# Side-chain edits in a minibinder against a ketosteroid isomerase-like protein

The target was a ketosteroid isomerase-like protein from Actinomycetes.

Target sequence: MSSETRTDRFAAALHRMDEGDPAPLLEQFAEGATLQRPEKDASGAAQDPEAFWQQYRDVFSSLSTEFSAVREEGDLGVLEWTSTGTLTTGREVSYAGVSLLEFSGDEVERFATYYDTAAFVSPEA

Starting binder sequence: SLAEYYLNQIFYQARVFKRVKEILKRARRKKARRKAAGEDDEEENEIDEEFIEALEEMLRTLRRIILRAIREYSKYGPPEAIPYLLALIQ

Predicted complex (target, then binder):
């Protein structure tokens, strides 16, 4: 357990956030860290981790994430995952995603995530 | 508009697709350089292999996500754009 990578620790903190405790995740970000996800206008990276994760969580009444890959080389971490959840509208969703981490020492300096945003759009034309 | 929404998603996702491809190329070169130097540390070889495998799977996942976004875009946007969008993930 003491050989856990920084990326392993980040993934564990994401599970803690899914359970309602975001503090372990938020503590990992460096001052001035940048965060990106696809659903906000491509206007730029957020620099407020608490706001970023709150905005992500706001659409769900429940969320659960499973990791199929958690790997690290040098200062790069990669995560491959699937999430299932219930939107606040009551609709259930399941979607896949990937995340990249760039570390500076033990802190996350840059976080970028990508996922299947079509899962969140109401079906049908 | 939904076309504009999906187009923005496609370009954002394609940038990371390209970045992951570059990371994968570097990882493969590092592994090849280590092998050429005769470094036979099995533990480090396993770490290299697992990282490369994760990047390869990540690219497959990204490609699938981008293709779905392109398919959704095609419902609302001009069909003439589709070949150019598909080229982003080649």
């Amino acid at each position: 357990m003491s050989s856990e990578t920084r990326t392993d620790r980040f993934a564990a903190a994401l599970h803690r956030m899914d359970e309602g405790d975001p503090a372990p995740l938020l503590e990992q970000f460096a001052e001035g860290a940048t965060l990106q996800r696809p659903e906000k206008d491509a206007s730029g990276a957020a620099q407020d981790p608490e706001a970023f994760w709150q905005q992500y969580r706001d659409v769900f009444s429940s969320l659960s994430t499973e990791f199929s890959a958690v790997r690290e080389e040098g200062d790069l971490g990669v995560l491959e995952w699937t999430s299932t959840g219930t939107l606040t509208t009551g609709r259930e969703v399941s979607y896949a995603g990937v995340s990249l981490l760039e570390f500076s020492g033990d802190e996350v300096e840059r976080f970028a995530t990508y996922y299947d945003t079509a899962a969140f759009v109401s079906p049908e034309a | 508009s939904l076309a504009e929404y999906y187009l923005n998603q496609i370009f954002y996702q394609a940038r990371v697709f390209k970045r992951v491809k570059e990371i994968l190329k570097r990882a493969r070169r590092k592994k090849a350089r280590r092998k050429a130097a005769g470094e036979d540390d099995e533990e480090e070889n396993e770490i290299d292999e697992e990282f490369i495998e994760a990047l390869e799977e990540m690219l497959r996942t990204l490609r699938r996500i981008i293709l779905r976004a392109i398919r959704e875009y095609s419902k609302y946007g001009p069909p003439e754009a589709i070949p150019y969008l598909l080229a982003l993930i080649q």

All structures and effects on binding described here were computed predictions, not laboratory measurements.

## Binder helices across the target's strands

The first mutant, F51N in binder helix 2, came out far behind the starting design in the prediction. The phenylalanine had rested against target R71, E72, E73 and V78, and with asparagine the binder could not be placed reliably. A small amide was probably a poor substitute for a ring covering valine and the carbon stems of charged side chains. The starting design remained the current lead.

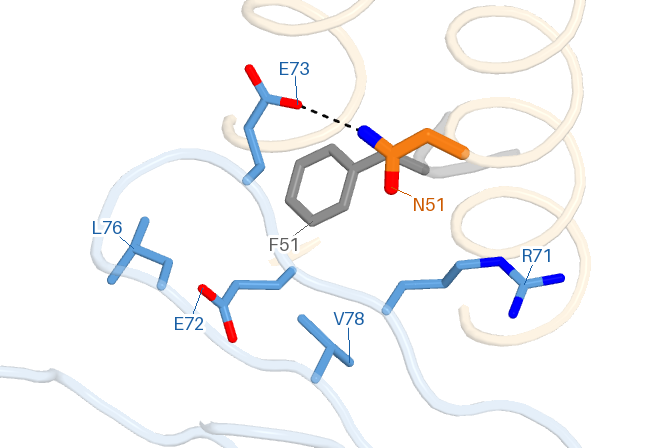
F51N, with the old side chain in gray, the new one in orange, and target R71, E72, E73, L76 and V78 in blue. Dashes in these pictures mark polar contacts in a single prediction; the discussion ignores those that don't recur across predictions.

E72F, farther along binder helix 2, was predicted to weaken binding. The glutamate had only grazed target A118, and phenylalanine found no consistent partner. Binder E50 also lost its packing and salt bridge with target R71, a distant change that the local contacts did not explain. The edit was dropped.

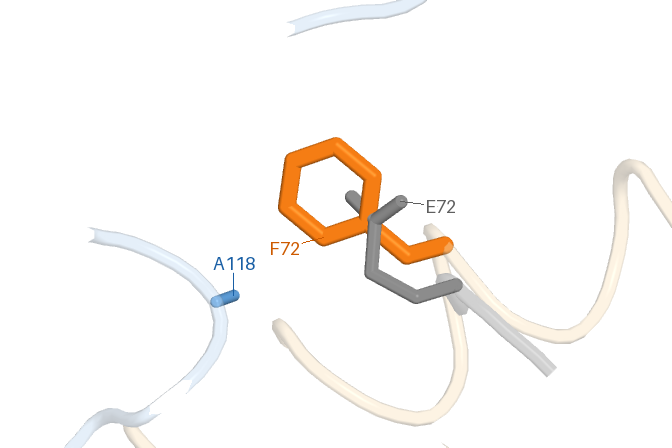
Binder edit E72F near target A118.

With L62F in helix 2, the modelled interaction got weaker. Leucine had lain against target V98, and phenylalanine kept that contact while also reaching target Y114. However, the salt bridge from binder E50 to target R71 disappeared. The bulkier ring may have shifted the helix enough to outweigh its added contact, and leucine was retained.

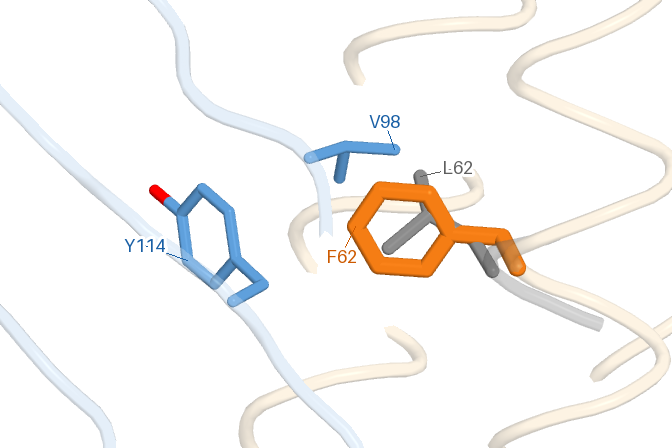
L62F beside target V98 and Y114.

R19I, in binder helix 1, gave a predicted loss. Arginine had leaned on target L100 and formed a salt bridge with E102, despite the nearby positive charge of target R110. Isoleucine only brushed L100, and binder M58 lost its contact with that residue. A short, branched hydrocarbon probably lacked the reach and polar tip suited to this site. The current lead kept R19.

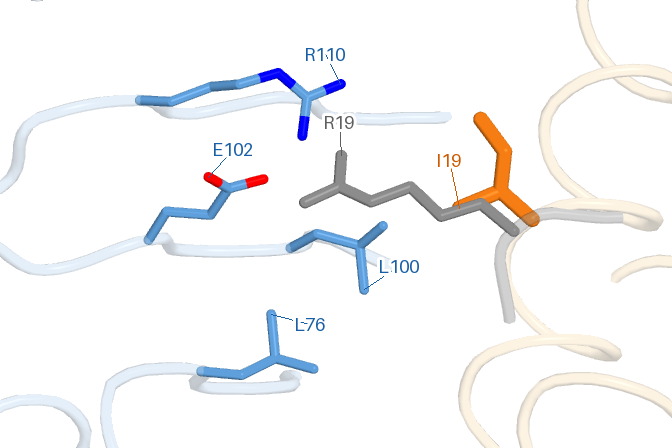
R19I among target L76, L100, E102 and R110.

The helix 2 edit M58R was expected to reduce affinity sharply and was discarded. Methionine had sat on a hydrophobic patch formed by target V78, V98 and L100, whereas the mutant yielded no trustworthy binding arrangement. The cost of burying a charge against those nonpolar side chains was a likely cause.

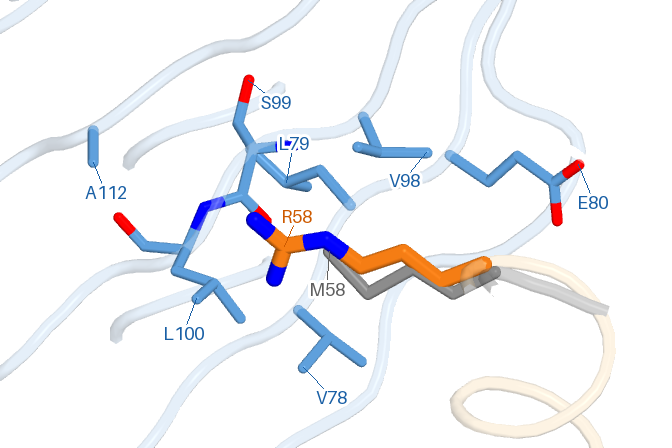
M58R laid onto the earlier design's pose, with target residues including V78, E80, V98 and L100.

F51I produced a large predicted loss and was also set aside. The ring's contacts with target R71, E72, E73 and V78 gave way to an uncertain placement of the whole binder. Together with F51N, this suggested that hydrophobicity alone was insufficient in the starting design, and that position 51 needed a side chain with more reach.

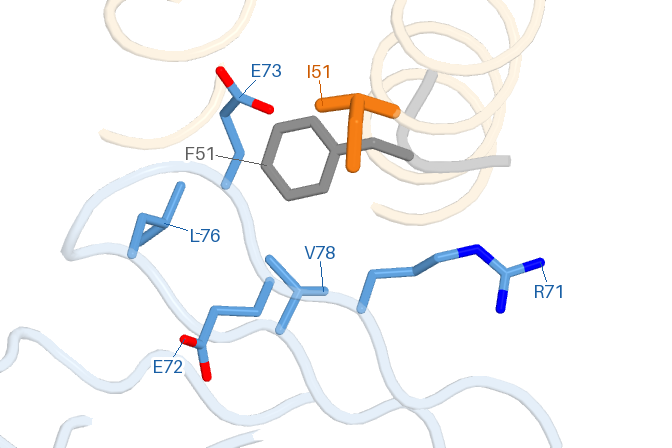
F51I facing target R71, E72, E73, L76 and V78.

## Helix 2 beside target E73 and E80

D48L was predicted to strengthen binding greatly. The binder's aspartate had placed a negative charge close to target E73, while leucine nestled against the same glutamate. In helix 1, binder Q9 gained a hydrogen bond to the backbone of target E39, and binder I23 reached target L100. The edit probably both relieved repulsion and added packing, although these effects could not be separated. This mutant became the current lead.

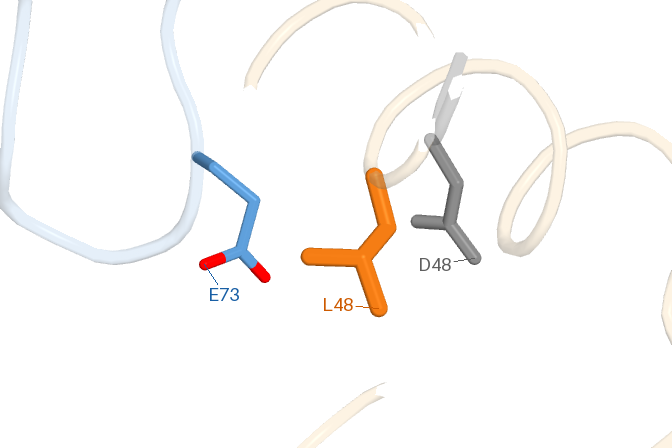
D48L next to target E73.

Adding E57S made the modelled interaction stronger. Binder E57 had faced another acid, target E80, and serine replaced that pairing with a hydrogen bond. Binder M58 also came into contact with E80, while Q9 lost its bond to the backbone of target E39. As at position 48, removing a like charge was a plausible reason for the gain. D48L/E57S was carried forward as the current lead.

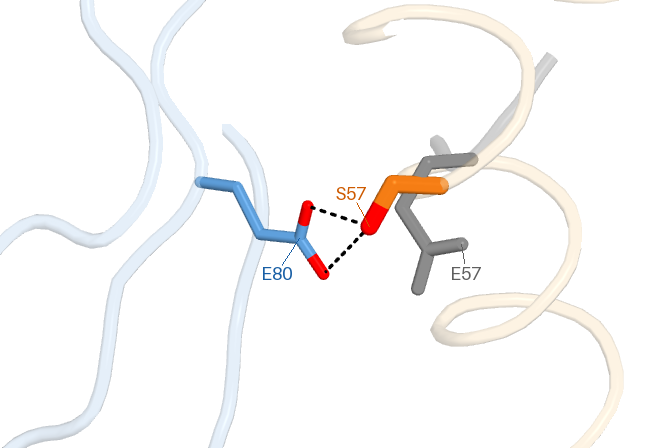
E57S next to target E80.

## Around target Y114 and V98, and the periphery

Y12F, in helix 1, left predicted binding essentially unchanged. Tyrosine had lain against target R37, P38 and Y114 and hydrogen-bonded to the backbone of T113. Phenylalanine gave up the bond, preserved the packing and added target Q36. The hydroxyl appeared dispensable, but the edit offered no advantage and was not kept.

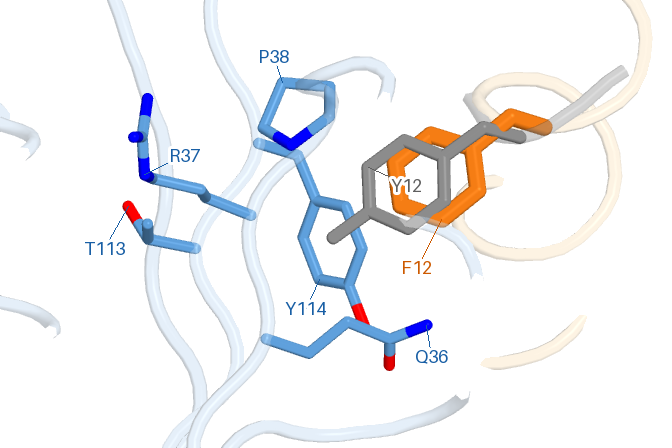
Y12F with target Q36, R37, P38, T113 and Y114.

V16G, one helical turn away, came out ahead in the prediction. Valine had pressed against target Y114, whereas glycine made only marginal contact with it. The contacts did not explain the gain, particularly as glycine usually destabilizes a helix. Less bulk might have let helix 1 settle more comfortably, but that was conjecture. The current lead became V16G/D48L/E57S.

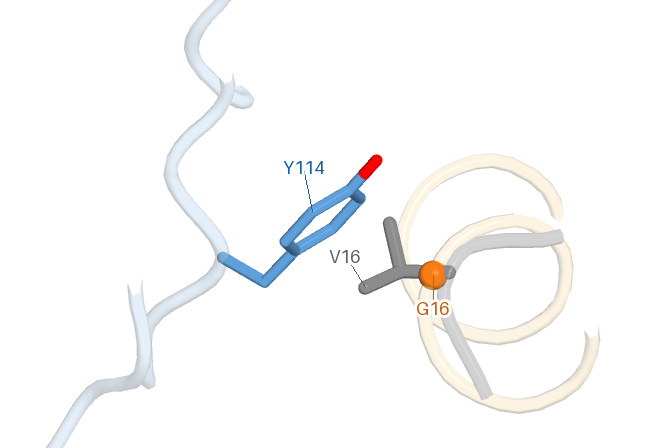
V16G opposite target Y114.

M58A brought neither a predicted gain nor a loss and was not adopted. In the current lead, methionine touched target V78, E80 and V98, and alanine retained only V98. Binder F51 and L55 picked up target L76 and V78, respectively, while binder Q9 lost its hold on target P38. Neighboring side chains may have compensated for the missing bulk, which they could not readily do for the charge introduced by M58R.

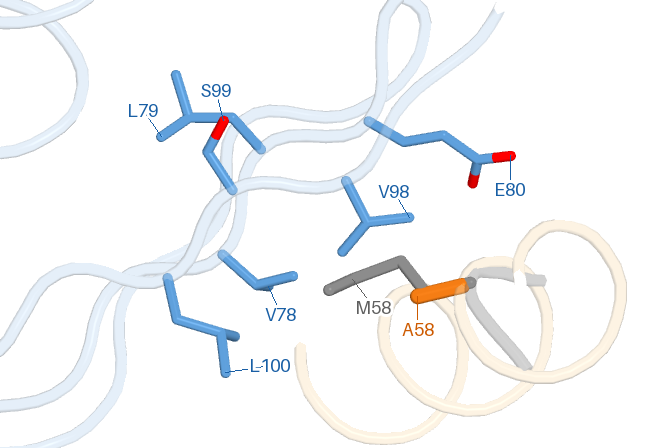
M58A over target V78, L79, E80, V98, S99 and L100.

E46R, early in helix 2, finished level with the current lead in the prediction. Neither glutamate nor arginine made a lasting contact with the target, so the reversed charge probably had little to act on. E46 stayed.

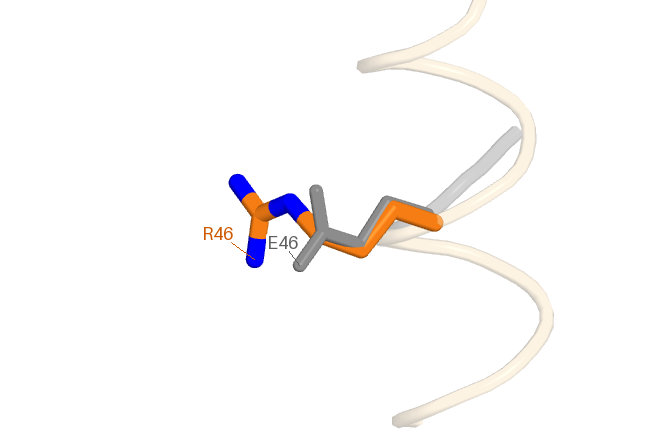
E46R, with no target residue close enough to be drawn.

For M58L, the expected affinity was about the same, and methionine was retained. Leucine reproduced the contacts with target V78, E80 and V98. Binder F51 gained target L76, while binder Q9 parted from target P38 and binder I23 from target L100. Read alongside M58A and M58R, this suggested that nonpolar character mattered more here than exact shape.

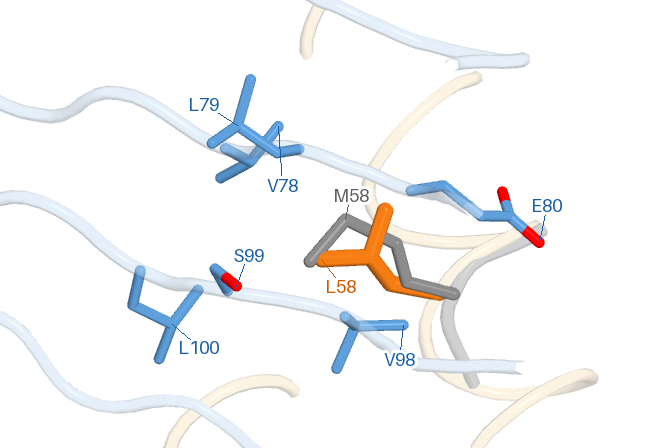
M58L over target V78, L79, E80, V98, S99 and L100.

Q13N in helix 1 made no appreciable difference to the modelled interaction. The shorter amide kept glutamine's hydrogen bond to the backbone of target Y115 but lost the packing against Y114. Binder Q9 exchanged its contacts with target P38 for a bond to the backbone of A118, and binder Y5 formed hydrogen bonds with target T117. These changes seemed to balance, and the edit was not carried forward.

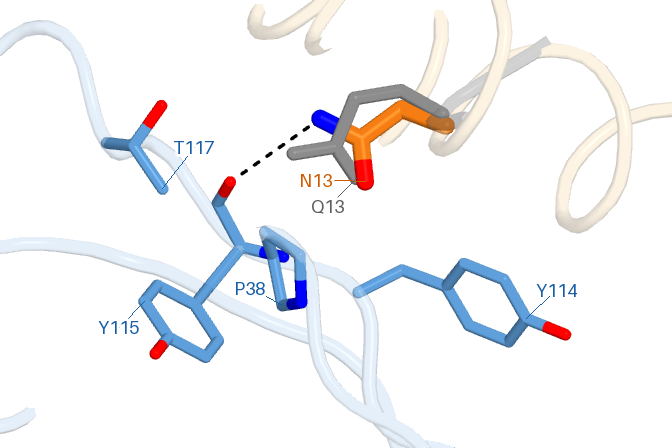
Q13N near target P38, Y114, Y115 and T117.

Q13I also had a neutral predicted effect. Isoleucine could not bond to the backbone of target Y115 and only skimmed that residue and Y114. Binder Y12 gained contact with target Q36 and a bond to the backbone of R37, while binder R19 no longer lay close to target R110. Binder Q9 lost its bond to target T117, and binder L62 its contact with Y114. The glutamine's hydrogen bond thus appeared replaceable, though Q13 remained in the current lead.

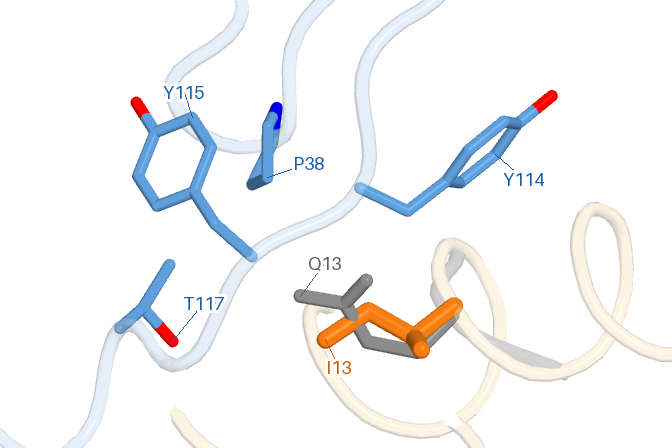
Q13I near target P38, Y114, Y115 and T117.

With Y12D, predicted binding held roughly steady. Aspartate made only faint contact with target P38 and Y114, giving up the ring's packing and the bond to the backbone of T113. Binder Q13 gained a hydrogen bond to target T117, but binder Q9 and L62 lost target P38 and Y114, respectively. The contacts did not explain why so much could be lost at so little cost. Tyrosine was kept.

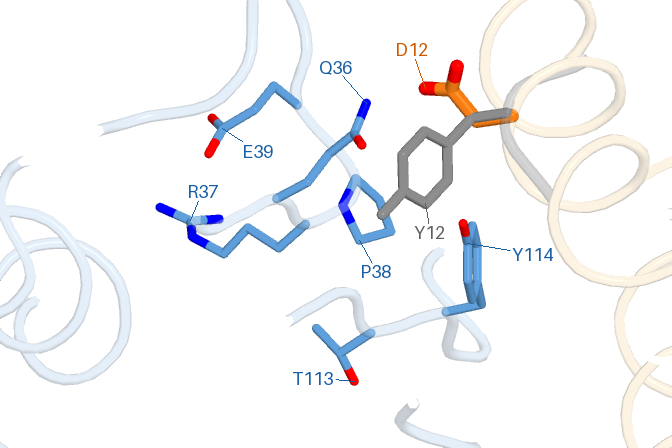
Y12D with target Q36, R37, P38, E39, T113 and Y114.

## The target's N-terminus and charged strand residues

E43D, near the beginning of binder helix 2, was expected to leave affinity about where it was. A glancing contact with target S2 became an equally slight one with M1. The edit preserved the charge at a peripheral position, which probably accounted for its neutrality, and it was not taken up.

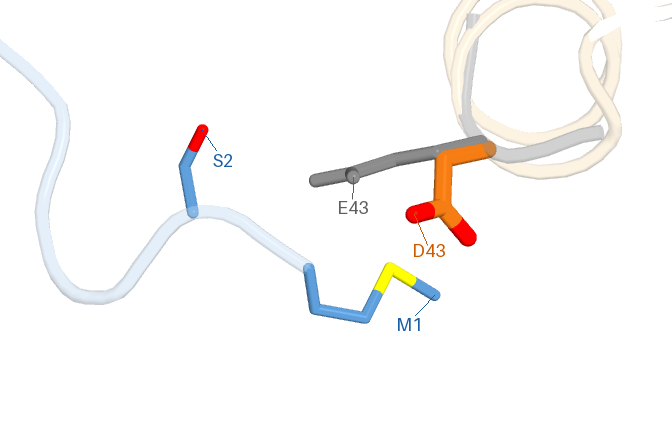
E43D by target M1 and S2.

R19Y came out even with the current lead in the prediction. Tyrosine stayed against target L100, replaced the salt bridge to E102 with a hydrogen bond, and both touched and hydrogen-bonded to target R110. Packing was lost between binder Q9 and target P38, and between binder I23 and target L100. Unlike isoleucine, tyrosine shared arginine's long reach and polar tip, which may have made it an adequate substitute. R19 was retained.

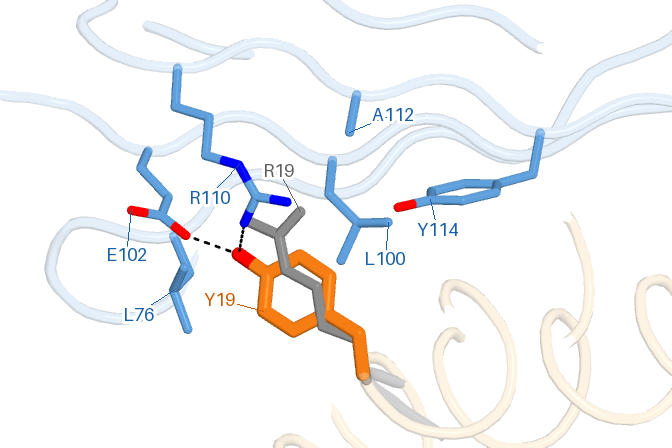
R19Y among target residues including L100, E102 and R110.

F51R left the modelled interaction about as strong as before and was not adopted. Of the ring's partners, target R71, E72, E73 and V78, arginine kept only E73, adding a salt bridge to it. Binder L55 and M58 gained target V78 and L79, respectively, while binder Q9 lost target P38 and binder I23 lost target L100. Length and a complementary charge may have supplied what asparagine and isoleucine lacked. Those edits had been made in the starting design, however, so the current lead may also simply have been more tolerant.

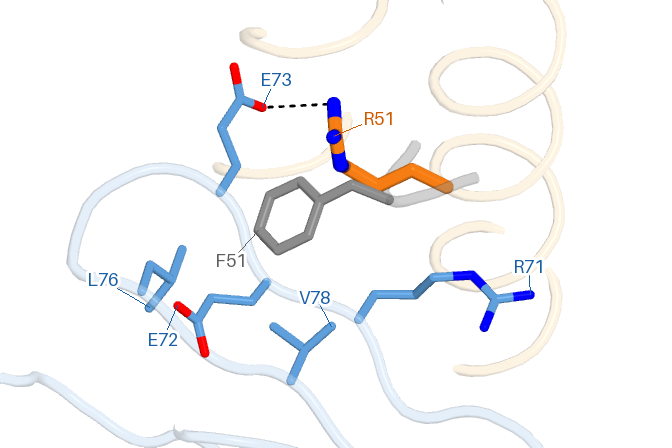
F51R facing target R71, E72, E73, L76 and V78.

## The whole interface

The best design overall was V16G/D48L/E57S, which came out far ahead of the starting design in the prediction and had a confidently modelled interface.

Final binder sequence: SLAEYYLNQIFYQARGFKRVKEILKRARRKKARRKAAGEDDEEENEILEEFIEALESMLRTLRRIILRAIREYSKYGPPEAIPYLLALIQ

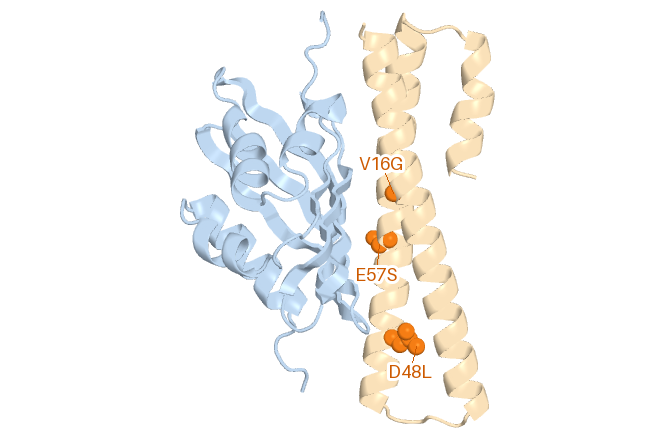
The final complex, with the target in pale blue, the binder in pale orange and side chains that differ from the start as orange spheres.

The predictions favored a binder whose helix 2 covered the target's hydrophobic strand surface without crowding its glutamates with negative charge. The clearest preferences were leucine at binder position 48, against target E73, and a small hydrogen-bonding side chain at 57, beside target E80. Position 58 suited a nonpolar residue of variable size, and position 62 favored leucine over phenylalanine. Position 51 appeared to need reach, supplied by phenylalanine or, in the final background, arginine. Around this core, binder K30, E50 and R68 formed modelled salt bridges with target E73, R71 and D116, respectively, although none was edited to test its contribution.

On helix 1, the predictions favored a long side chain with a polar end at position 19, spanning target L100 and E102, and glycine over valine at 16, for unclear reasons. Positions 12 and 13 tolerated quite different side chains despite their contacts around target Y114. The choices to avoid were acids at binder positions 48 and 57, arginine at 58, shorter side chains such as asparagine or isoleucine at 51, isoleucine at 19, and phenylalanine at 62 or 72.